Scientist: The target is the desulfoferrodoxin ferrous iron-binding domain-containing protein from Methermicoccus shengliensis: MVDAVLKKVNRPTGELNDFQKKHIPVIDAPERVRADEAFEVSVTVGEWVKHPNELGHFIEWIELYCGDVLLTRADLGPVLADPKVVFRIRLDESGTLRAVAKCNLHGVWESTKEIAVE

The starting antibody Fv, numbered sequentially along each chain, is: VH: QVQLQQSGAELVKPGASVKISCKASGVSITDSVINWVKQRPGKGLEWIGQILAKKDLKNYNGKFKGKATLTADKSSSTAYMQLSSLSSEDSAVYFCARSYYSDDYTYLDYWGQGTSVTVSS VL: DIQMTQTTSSLSASLGDRVTISCRASQDIDKFLNWYQQKPDGTVKLLIYYTDKLQSGVPSRFSGSGSGTDYSLTISNLEQEDIATYFCQQQKKSPYTFGGGTKLEIK

In silico complex, binder last:
């Protein structure tokens, strides 16, 4: 189990167990935005089941993509930085927001949310 | 087999500094979190802080900020704690201990033997 | 900071007895509570983690229980080797504080 988790980007679907719930990033963003108008996207790891936040067990970073394009990244220090980040971005075309986060012990986790640009 | 070997007892004067070592064998300290704990005679244990050598990250108990400085030397697999501006309240036994991390659980699984520091005029 | 209190600092019991050592947290620690044993020679080892999980190699006569703010360590069928001081530690939130310890002596 642990080795497999480290060898891939984890994208669980359906009914999640607690291990998956504490790792999967949760995207909070508008369903629709205007082209080139700034808006906020928040990404939280541990929204449903809290993830540890200790020197040796924590969320190292959160990235936000649209499609294959990296928009922004936050590097998180352990203990003092909770794994919730608010990004302010703009988009010029509809696409798939992808939030990607890394746990230093349990690998990389991804979720997606569709967003329409008008 | 994991072992943490600490440096020997120290007799020091007030106002001086002392540096205590904690050498790991059976594992490299590079990927380990090493904690430091104070025990005064007849008193309980006080958590001082911890260091992750791999990333040079430290987390201190605020009570010990400015008193204790944690460092590590990855090549010798040794963690250090320096105590500054020593006073009689710093006379104690100091332990190093390794954090073990499971999925949801963290605990100190291996402890050093302790280092006695005596501050006297 | 979370304060950990062991109100009993010293405890005497007879061989074969069942003893219980209490530990109270100043706020809810969600069972993130560990127990350590310090032998008279000063050596320290982990007994129990996450309230009730027994560390490998620790005799089954040791057990733990509790939730919220109230926790306990129980030693059944007390043996001579159990002479030690017992410390609880919370691992919920930094700084990871210890209780004051309970020294166990055999009558």
């Amino acid at each position: 189990m642990v080795d497999a988790v480290l060898k891939k980007v984890n994208r669980p679907t359906g009914e999640l167990n607690d291990f998956q719930k504490k790792h999967i990033p949760v995207i909070d963003a508008p369903e629709r935005v205007r082209a080139d108008e700034a808006f906020e996207v928040s990404v939280t790891v541990g929204e449903w089941v809290k993830h540890p936040n200790e020197l040796g067990h924590f969320i190292e970073w959160i990235e936000l993509y649209c499609g294959d394009v990296l928009l922004t990244r936050a590097d998180l220090g352990p203990v003092l930085a909770d794994p919730k980040v608010v990004f302010r971005i703009r988009l010029d075309e509809s696409g798939t927001l992808r939030a990607v986060a890394k746990c230093n012990l349990h690998g990389v986790w991804e979720s997606t949310k569709e967003i329409a640009v008008e | 087999q994991v072992q943490l070997q600490q440096s020997g007892a120290e007799l020091v004067k007030p106002g001086a500094s002392v540096k205590i070592s904690c050498k790991a064998s059976g594992v490299s300290i590079t990927d380990s979190v090493i904690n430091w704990v104070k025990q005064r005679p007849g008193k309980g244990l006080e958590w001082i802080g911890q260091i992750l050598a791999k990333k040079d990250l430290k987390n201190y108990n605020g009570k010990f900020k400015g008193k204790a400085t944690l460092t590590a030397d990855k090549s010798s697999s040794t963690a250090y704690m320096q105590l500054s501006s020593l006073s009689s309240e710093d006379s104690a036994v100091y332990f190093c201990a390794r954090s073990y991390y499971s999925d949801d659980y963290t605990y100190l699984d291996y402890w050093g033997q302790g280092t006695s520091v005596t501050v006297s005029s | 900071d979370i304060q950990m209190t062991q109100t009993t600092s010293s405890l005497s019991a007879s061989l074969g007895d069942r003893v219980t050592i209490s530990c109270r947290a100043s706020q809810d620690i969600d069972k993130f509570l560990n127990w350590y044993q310090q032998k008279p020679d000063g050596t320290v080892k982990l007994l129990i983690y996450y309230t009730d999980k027994l560390q490998s190699g620790v005799p089954s006569r040791f057990s733990g229980s509790g939730s919220g703010t109230d926790y306990s360590l129980t030693i059944s069928n007390l043996e001579q080797e159990d002479i030690a001081t017992y410390f609880c530690q919370q691992q919920k939130k930094s700084p990871y504080t210890f209780g004051g310890g309970t020294k166990l002596e055999i009558k």

Structures and outcomes here are all computed predictions, with nothing measured.

The first round combines heavy-chain S28T with light-chain F32K and Q91G. What happens?

Colleague: Of the original residues, only Q91 reaches the target, grazing its E54. The modelled interface deteriorates sharply. No reliable pose emerges, and those sparse contacts don't explain why.

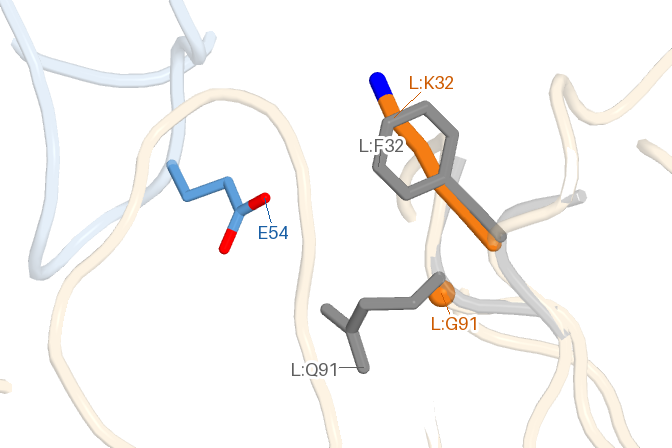
Light-chain Q91G and F32K overlaid on the reference pose near target E54, with old side chains gray, new ones orange and target residues blue. Only one of the repeated predictions is pictured each time, with dashes for its possible hydrogen bonds; only those that persist from model to model count as bonds in the text.

Scientist: What about heavy-chain K55Y, D103G and L108F?

Colleague: K55 forms a salt bridge with target E60, D103 has a backbone hydrogen bond with target H57, and L108 makes no steady contact. There is a large deterioration, leaving the placement uncertain. Lost charge pairing or a floppier CDR-H3 could contribute.

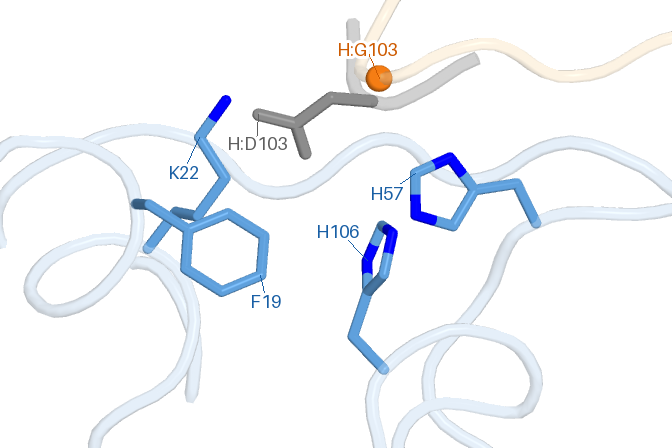
Heavy-chain D103G with target F19, K22, H57 and H106.

Scientist: And light-chain D30Y with Q91K?

Colleague: D30 has no regular partner, while Q91 brushes target E54. The modelled interface deteriorates. Lysine might seem suited to a glutamate neighbour, but there is no trustworthy pose in which to check that.

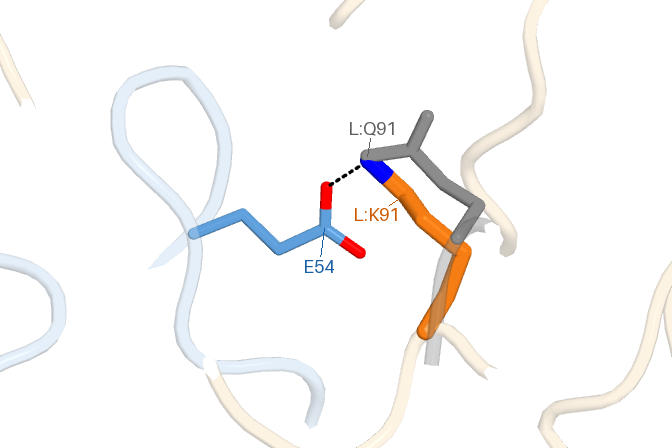
Light-chain Q91K beside target E54.

Scientist: How do heavy-chain Y101T and D104Q fare?

Colleague: Y101, in CDR-H3, lies against target E54, G56, H57 and L105 and hydrogen-bonds to the G56 backbone. D104 forms a salt bridge with target K22. The interface deteriorates badly, with no settled pose. Removing both the ring and the charge probably costs important anchors.

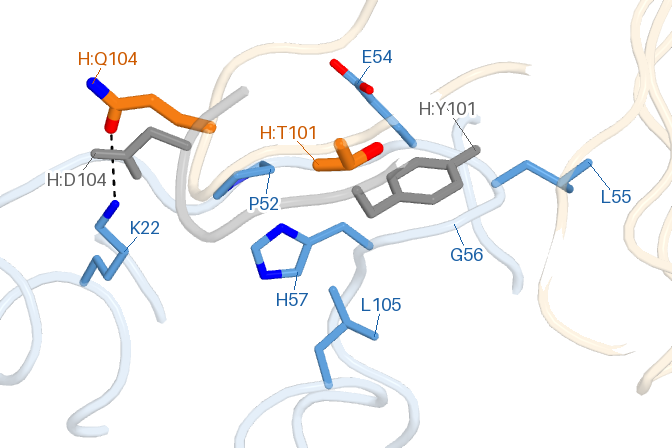
Heavy-chain Y101T and D104Q with target K22, E54, G56, H57 and L105.

Scientist: Suppose we take heavy-chain V33Y, Y101D and D103S?

Colleague: V33 rests on target L55, Y101 covers the neighbouring loop residues, and D103 has its backbone bond with target H57. Again the deterioration is large and the pose unreliable. Aspartate at 101 could be repelled by target E54, though the other substitutions may matter too.

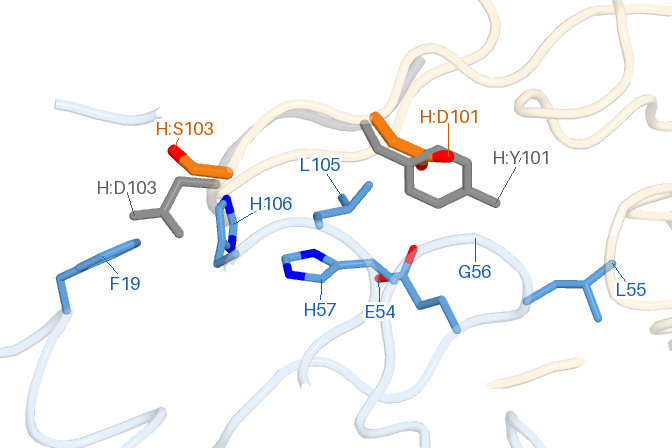
Heavy-chain Y101D and D103S overlaid on the reference pose near target F19, E54, G56 and H57.

Scientist: Next come heavy-chain Q50W, L57T and Y101N.

Colleague: In CDR-H2, Q50 contacts target L55 and L57 contacts target P78, while Y101 sits against the target's E54 to H57 loop. The modelled interface deteriorates steeply, without a dependable placement. Asparagine presumably cannot cover the surface that tyrosine does, but its effect isn't isolated.

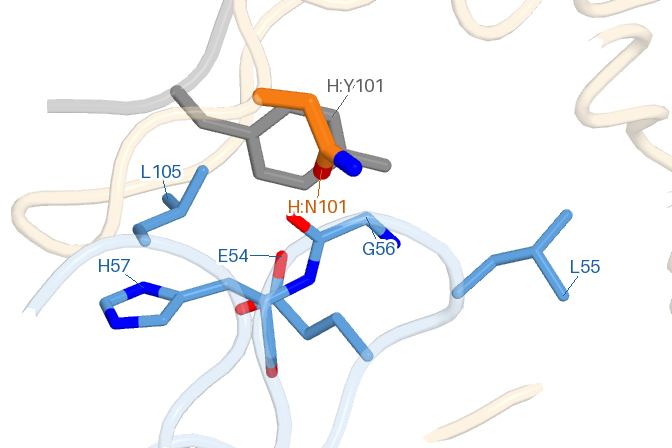
Heavy-chain Y101N overlaid on the reference pose near target E54, G56, H57 and L105.

Scientist: What if heavy-chain Y105G accompanies light-chain D30Y and Q91K?

Colleague: Neither Y105 nor D30 steadily touches the target, and Q91 only skims its E54. The modelled interface improves, making this the reference. Light-chain Y30 packs against target K50, and K91 forms a salt bridge with target E54. Heavy-chain D103 gains hydrogen bonds with target K22 and H106, while heavy-chain L52, K55 and L57 lose their contacts.

The light-chain pair alone did worse, so Y105G makes the difference in this combination. Glycine has no steady contact itself; it may free space or let CDR-H3 bend.

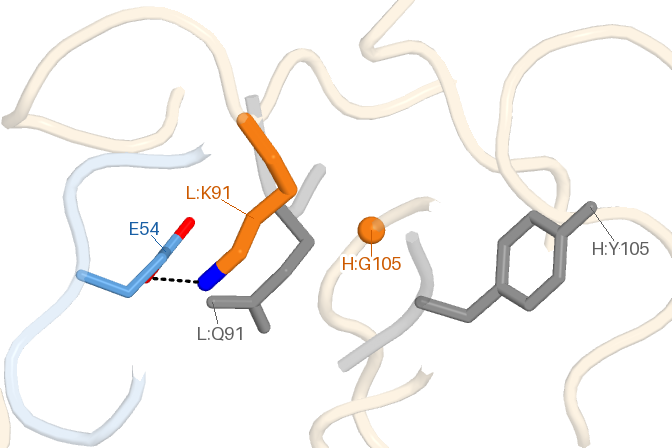
Light-chain Q91K and heavy-chain Y105G with target E54.

Scientist: From there, what of heavy-chain D104Y with light-chain Y30D and K91Q?

Colleague: D104 pairs with target K22, Y30 leans on target K50, and K91 pairs with target E54. A large deterioration follows, and the pose becomes uncertain. Giving up those salt bridges and the aromatic packing together is a plausible cause.

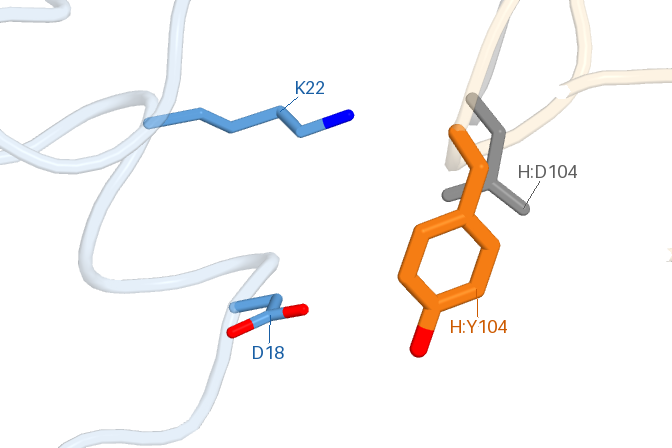
Heavy-chain D104Y near target D18 and K22.

Scientist: How about heavy-chain D103P and T106S with light-chain K93R?

Colleague: D103 touches target F19 and hydrogen-bonds with target K22 and H106. T106 rests against target E54, and K93 has no steady partner. The modelled interface improves greatly, and all three substitutions enter the reference.

P103 packs against F19 and H106, keeping the backbone bond with K22. S106 hydrogen-bonds to E54, and R93 forms a salt bridge with target D82. Heavy-chain S102 gains a backbone bond with target H57, though light-chain Y96 loses its packing against E54. Proline may stiffen the loop while arginine extends the reach of a positive charge, but the credit can't be divided.

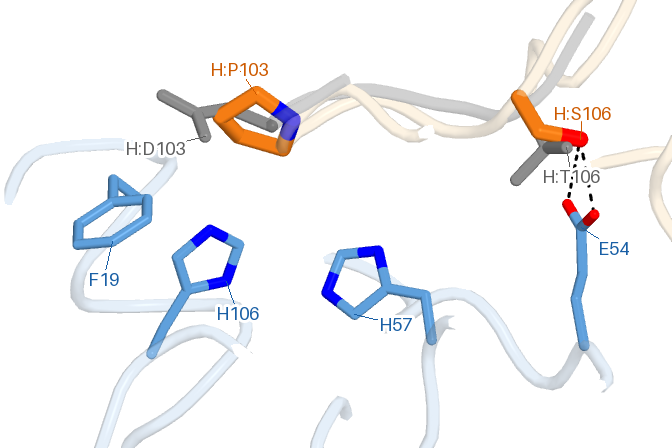
Heavy-chain D103P and T106S with target F19, E54, H57 and H106.

Scientist: And heavy-chain N59Q and Y101L with light-chain F32L?

Colleague: N59 contacts target L55, Y101 covers target E54, G56 and H57, and F32 lies against target K50 and P52. The interface deteriorates markedly. Q59 still meets L55, but L101 packs only against target G56 and L105, and L32 loses P52. These shallow surfaces seem to suit flat rings better than leucine.

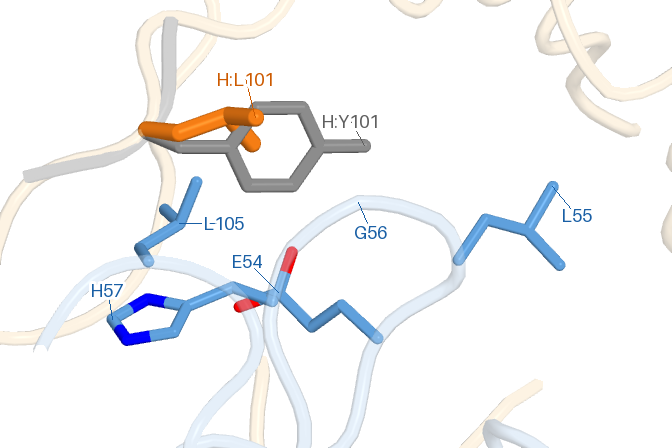
Heavy-chain Y101L with target E54, G56, H57 and L105.

Scientist: What follows from heavy-chain Q50M and D104W with light-chain Y96N?

Colleague: Q50 sits against target L55, D104 pairs with target K22, and Y96 grazes target N53, E54 and V79. The modelled interface deteriorates substantially. M50 keeps L55, but heavy-chain N59 loses it, and N96 has no steady contact. W104 spreads across target D18, F19 and K22, which suggests extra packing may not replace a salt bridge.

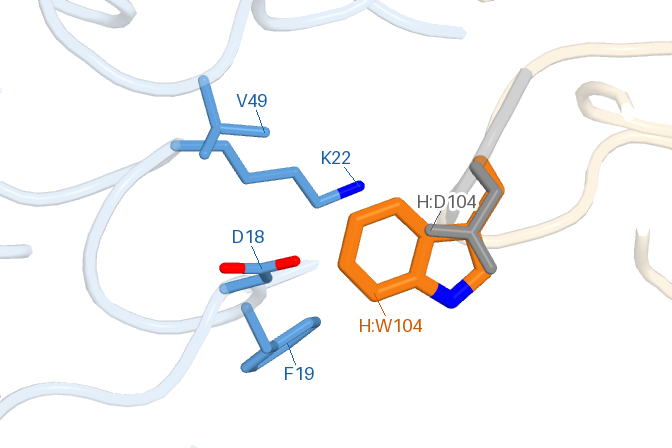
Heavy-chain D104W with target D18, F19, K22 and V49.

Scientist: Now heavy-chain L52V and G105R with light-chain Y30F?

Colleague: L52 lightly touches target L55, G105 skirts target P52 and E54, and Y30 packs against target K50. The deterioration is severe, with no credible pose. Arginine may crowd position 105, as the original tyrosine might have, though the other changes cloud that reading.

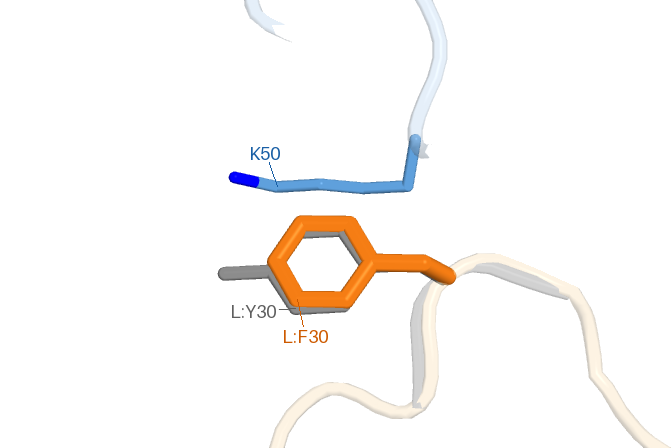
Light-chain Y30F overlaid on the reference pose beside target K50.

Scientist: What about heavy-chain V33D with light-chain K92Y?

Colleague: V33 now only brushes target L55, and K92 makes no steady contact. The modelled interface improves, so both join the reference. D33 still grazes L55, and Y92 just reaches target K50. Removing a positive charge near that lysine might help, but such faint contacts don't really explain the gain.

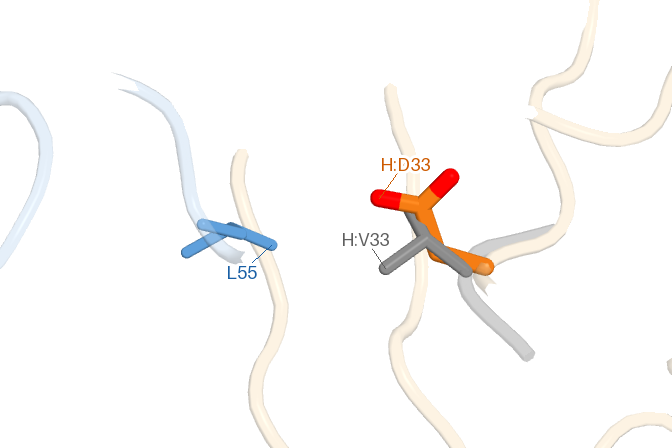
Heavy-chain V33D beside target L55.

Scientist: And heavy-chain Q50W with light-chain Y30V and K91N?

Colleague: Q50 meets target L55, Y30 meets target K50, and K91 pairs with target E54. The interface deteriorates heavily, and the antibody sits differently. W50 has no steady contact, V30 lands on target E15, and N91 makes a backbone hydrogen bond with target N17. The replaced residues probably helped fix the orientation together.

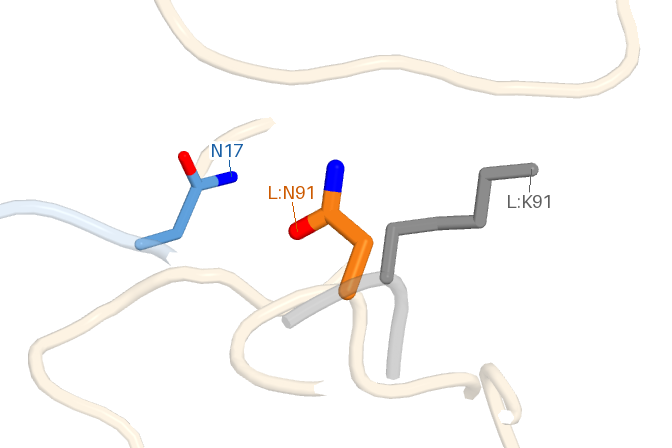
Light-chain K91N near target N17, with the earlier binder overlaid on the variant's pose.

Scientist: How do heavy-chain D104E and light-chain F32Q do?

Colleague: D104 has its salt bridge with target K22, and F32 packs against target K50 and P52. The modelled interface deteriorates by a wide margin. E104 merely grazes K22 and P52, Q32 scarcely reaches K50, and heavy-chain S102 loses its bond with target H57. Glutamate keeps the charge without keeping the bridge, so length appears to matter, although the lost ring could also be responsible.

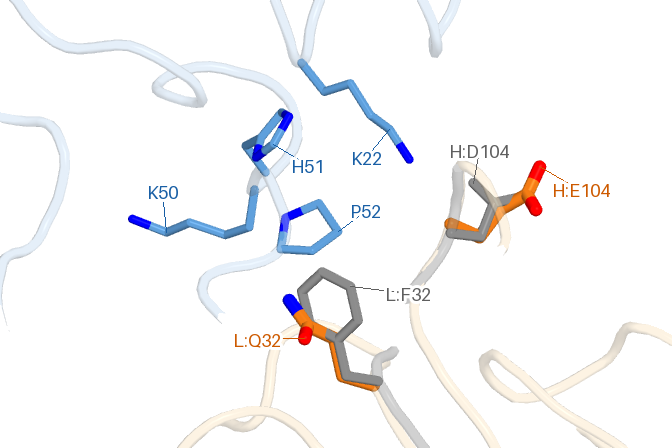
Light-chain F32Q and heavy-chain D104E with target K22, K50, H51 and P52.

Scientist: Which design comes out best overall?

Colleague: The one carrying heavy-chain V33D, D103P, Y105G and T106S with light-chain D30Y, Q91K, K92Y and K93R. Its modelled interface is confident and greatly improved over the start.

Its sequence is: VH: QVQLQQSGAELVKPGASVKISCKASGVSITDSDINWVKQRPGKGLEWIGQILAKKDLKNYNGKFKGKATLTADKSSSTAYMQLSSLSSEDSAVYFCARSYYSPDGSYLDYWGQGTSVTVSS VL: DIQMTQTTSSLSASLGDRVTISCRASQDIYKFLNWYQQKPDGTVKLLIYYTDKLQSGVPSRFSGSGSGTDYSLTISNLEQEDIATYFCQQKYRSPYTFGGGTKLEIK

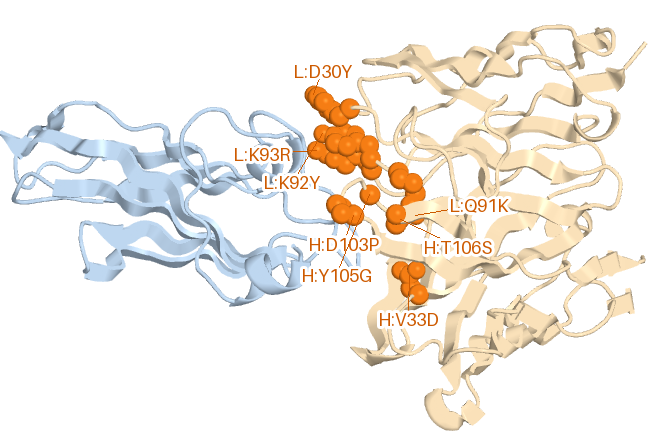
The final complex, with the target pale blue, the binder pale orange and side chains that differ from the start as orange spheres.

Scientist: So what does this target want from a binder?

Colleague: The predictions favor gripping its K50 to H57 loop with both chains. Aromatic rings suit heavy-chain 101, against target E54, G56 and H57, and light-chain 30 and 32, around target K50 and P52. Heavy-chain Q50, L57 and N59 gather around target L55.

They also favor well-placed charges: heavy-chain D104 opposite target K22, light-chain K91 opposite target E54, and light-chain R93 opposite target D82. In CDR-H3, the preferred combination has proline at 103 against target F19 and H106, glycine at 105, and serine at 106 bonding to target E54.

Most of this evidence comes from grouped substitutions, but it argues against removing the rings at heavy-chain 101 and light-chain 32, replacing heavy-chain D104 even with glutamate, or putting bulky residues at heavy-chain 50 and 105.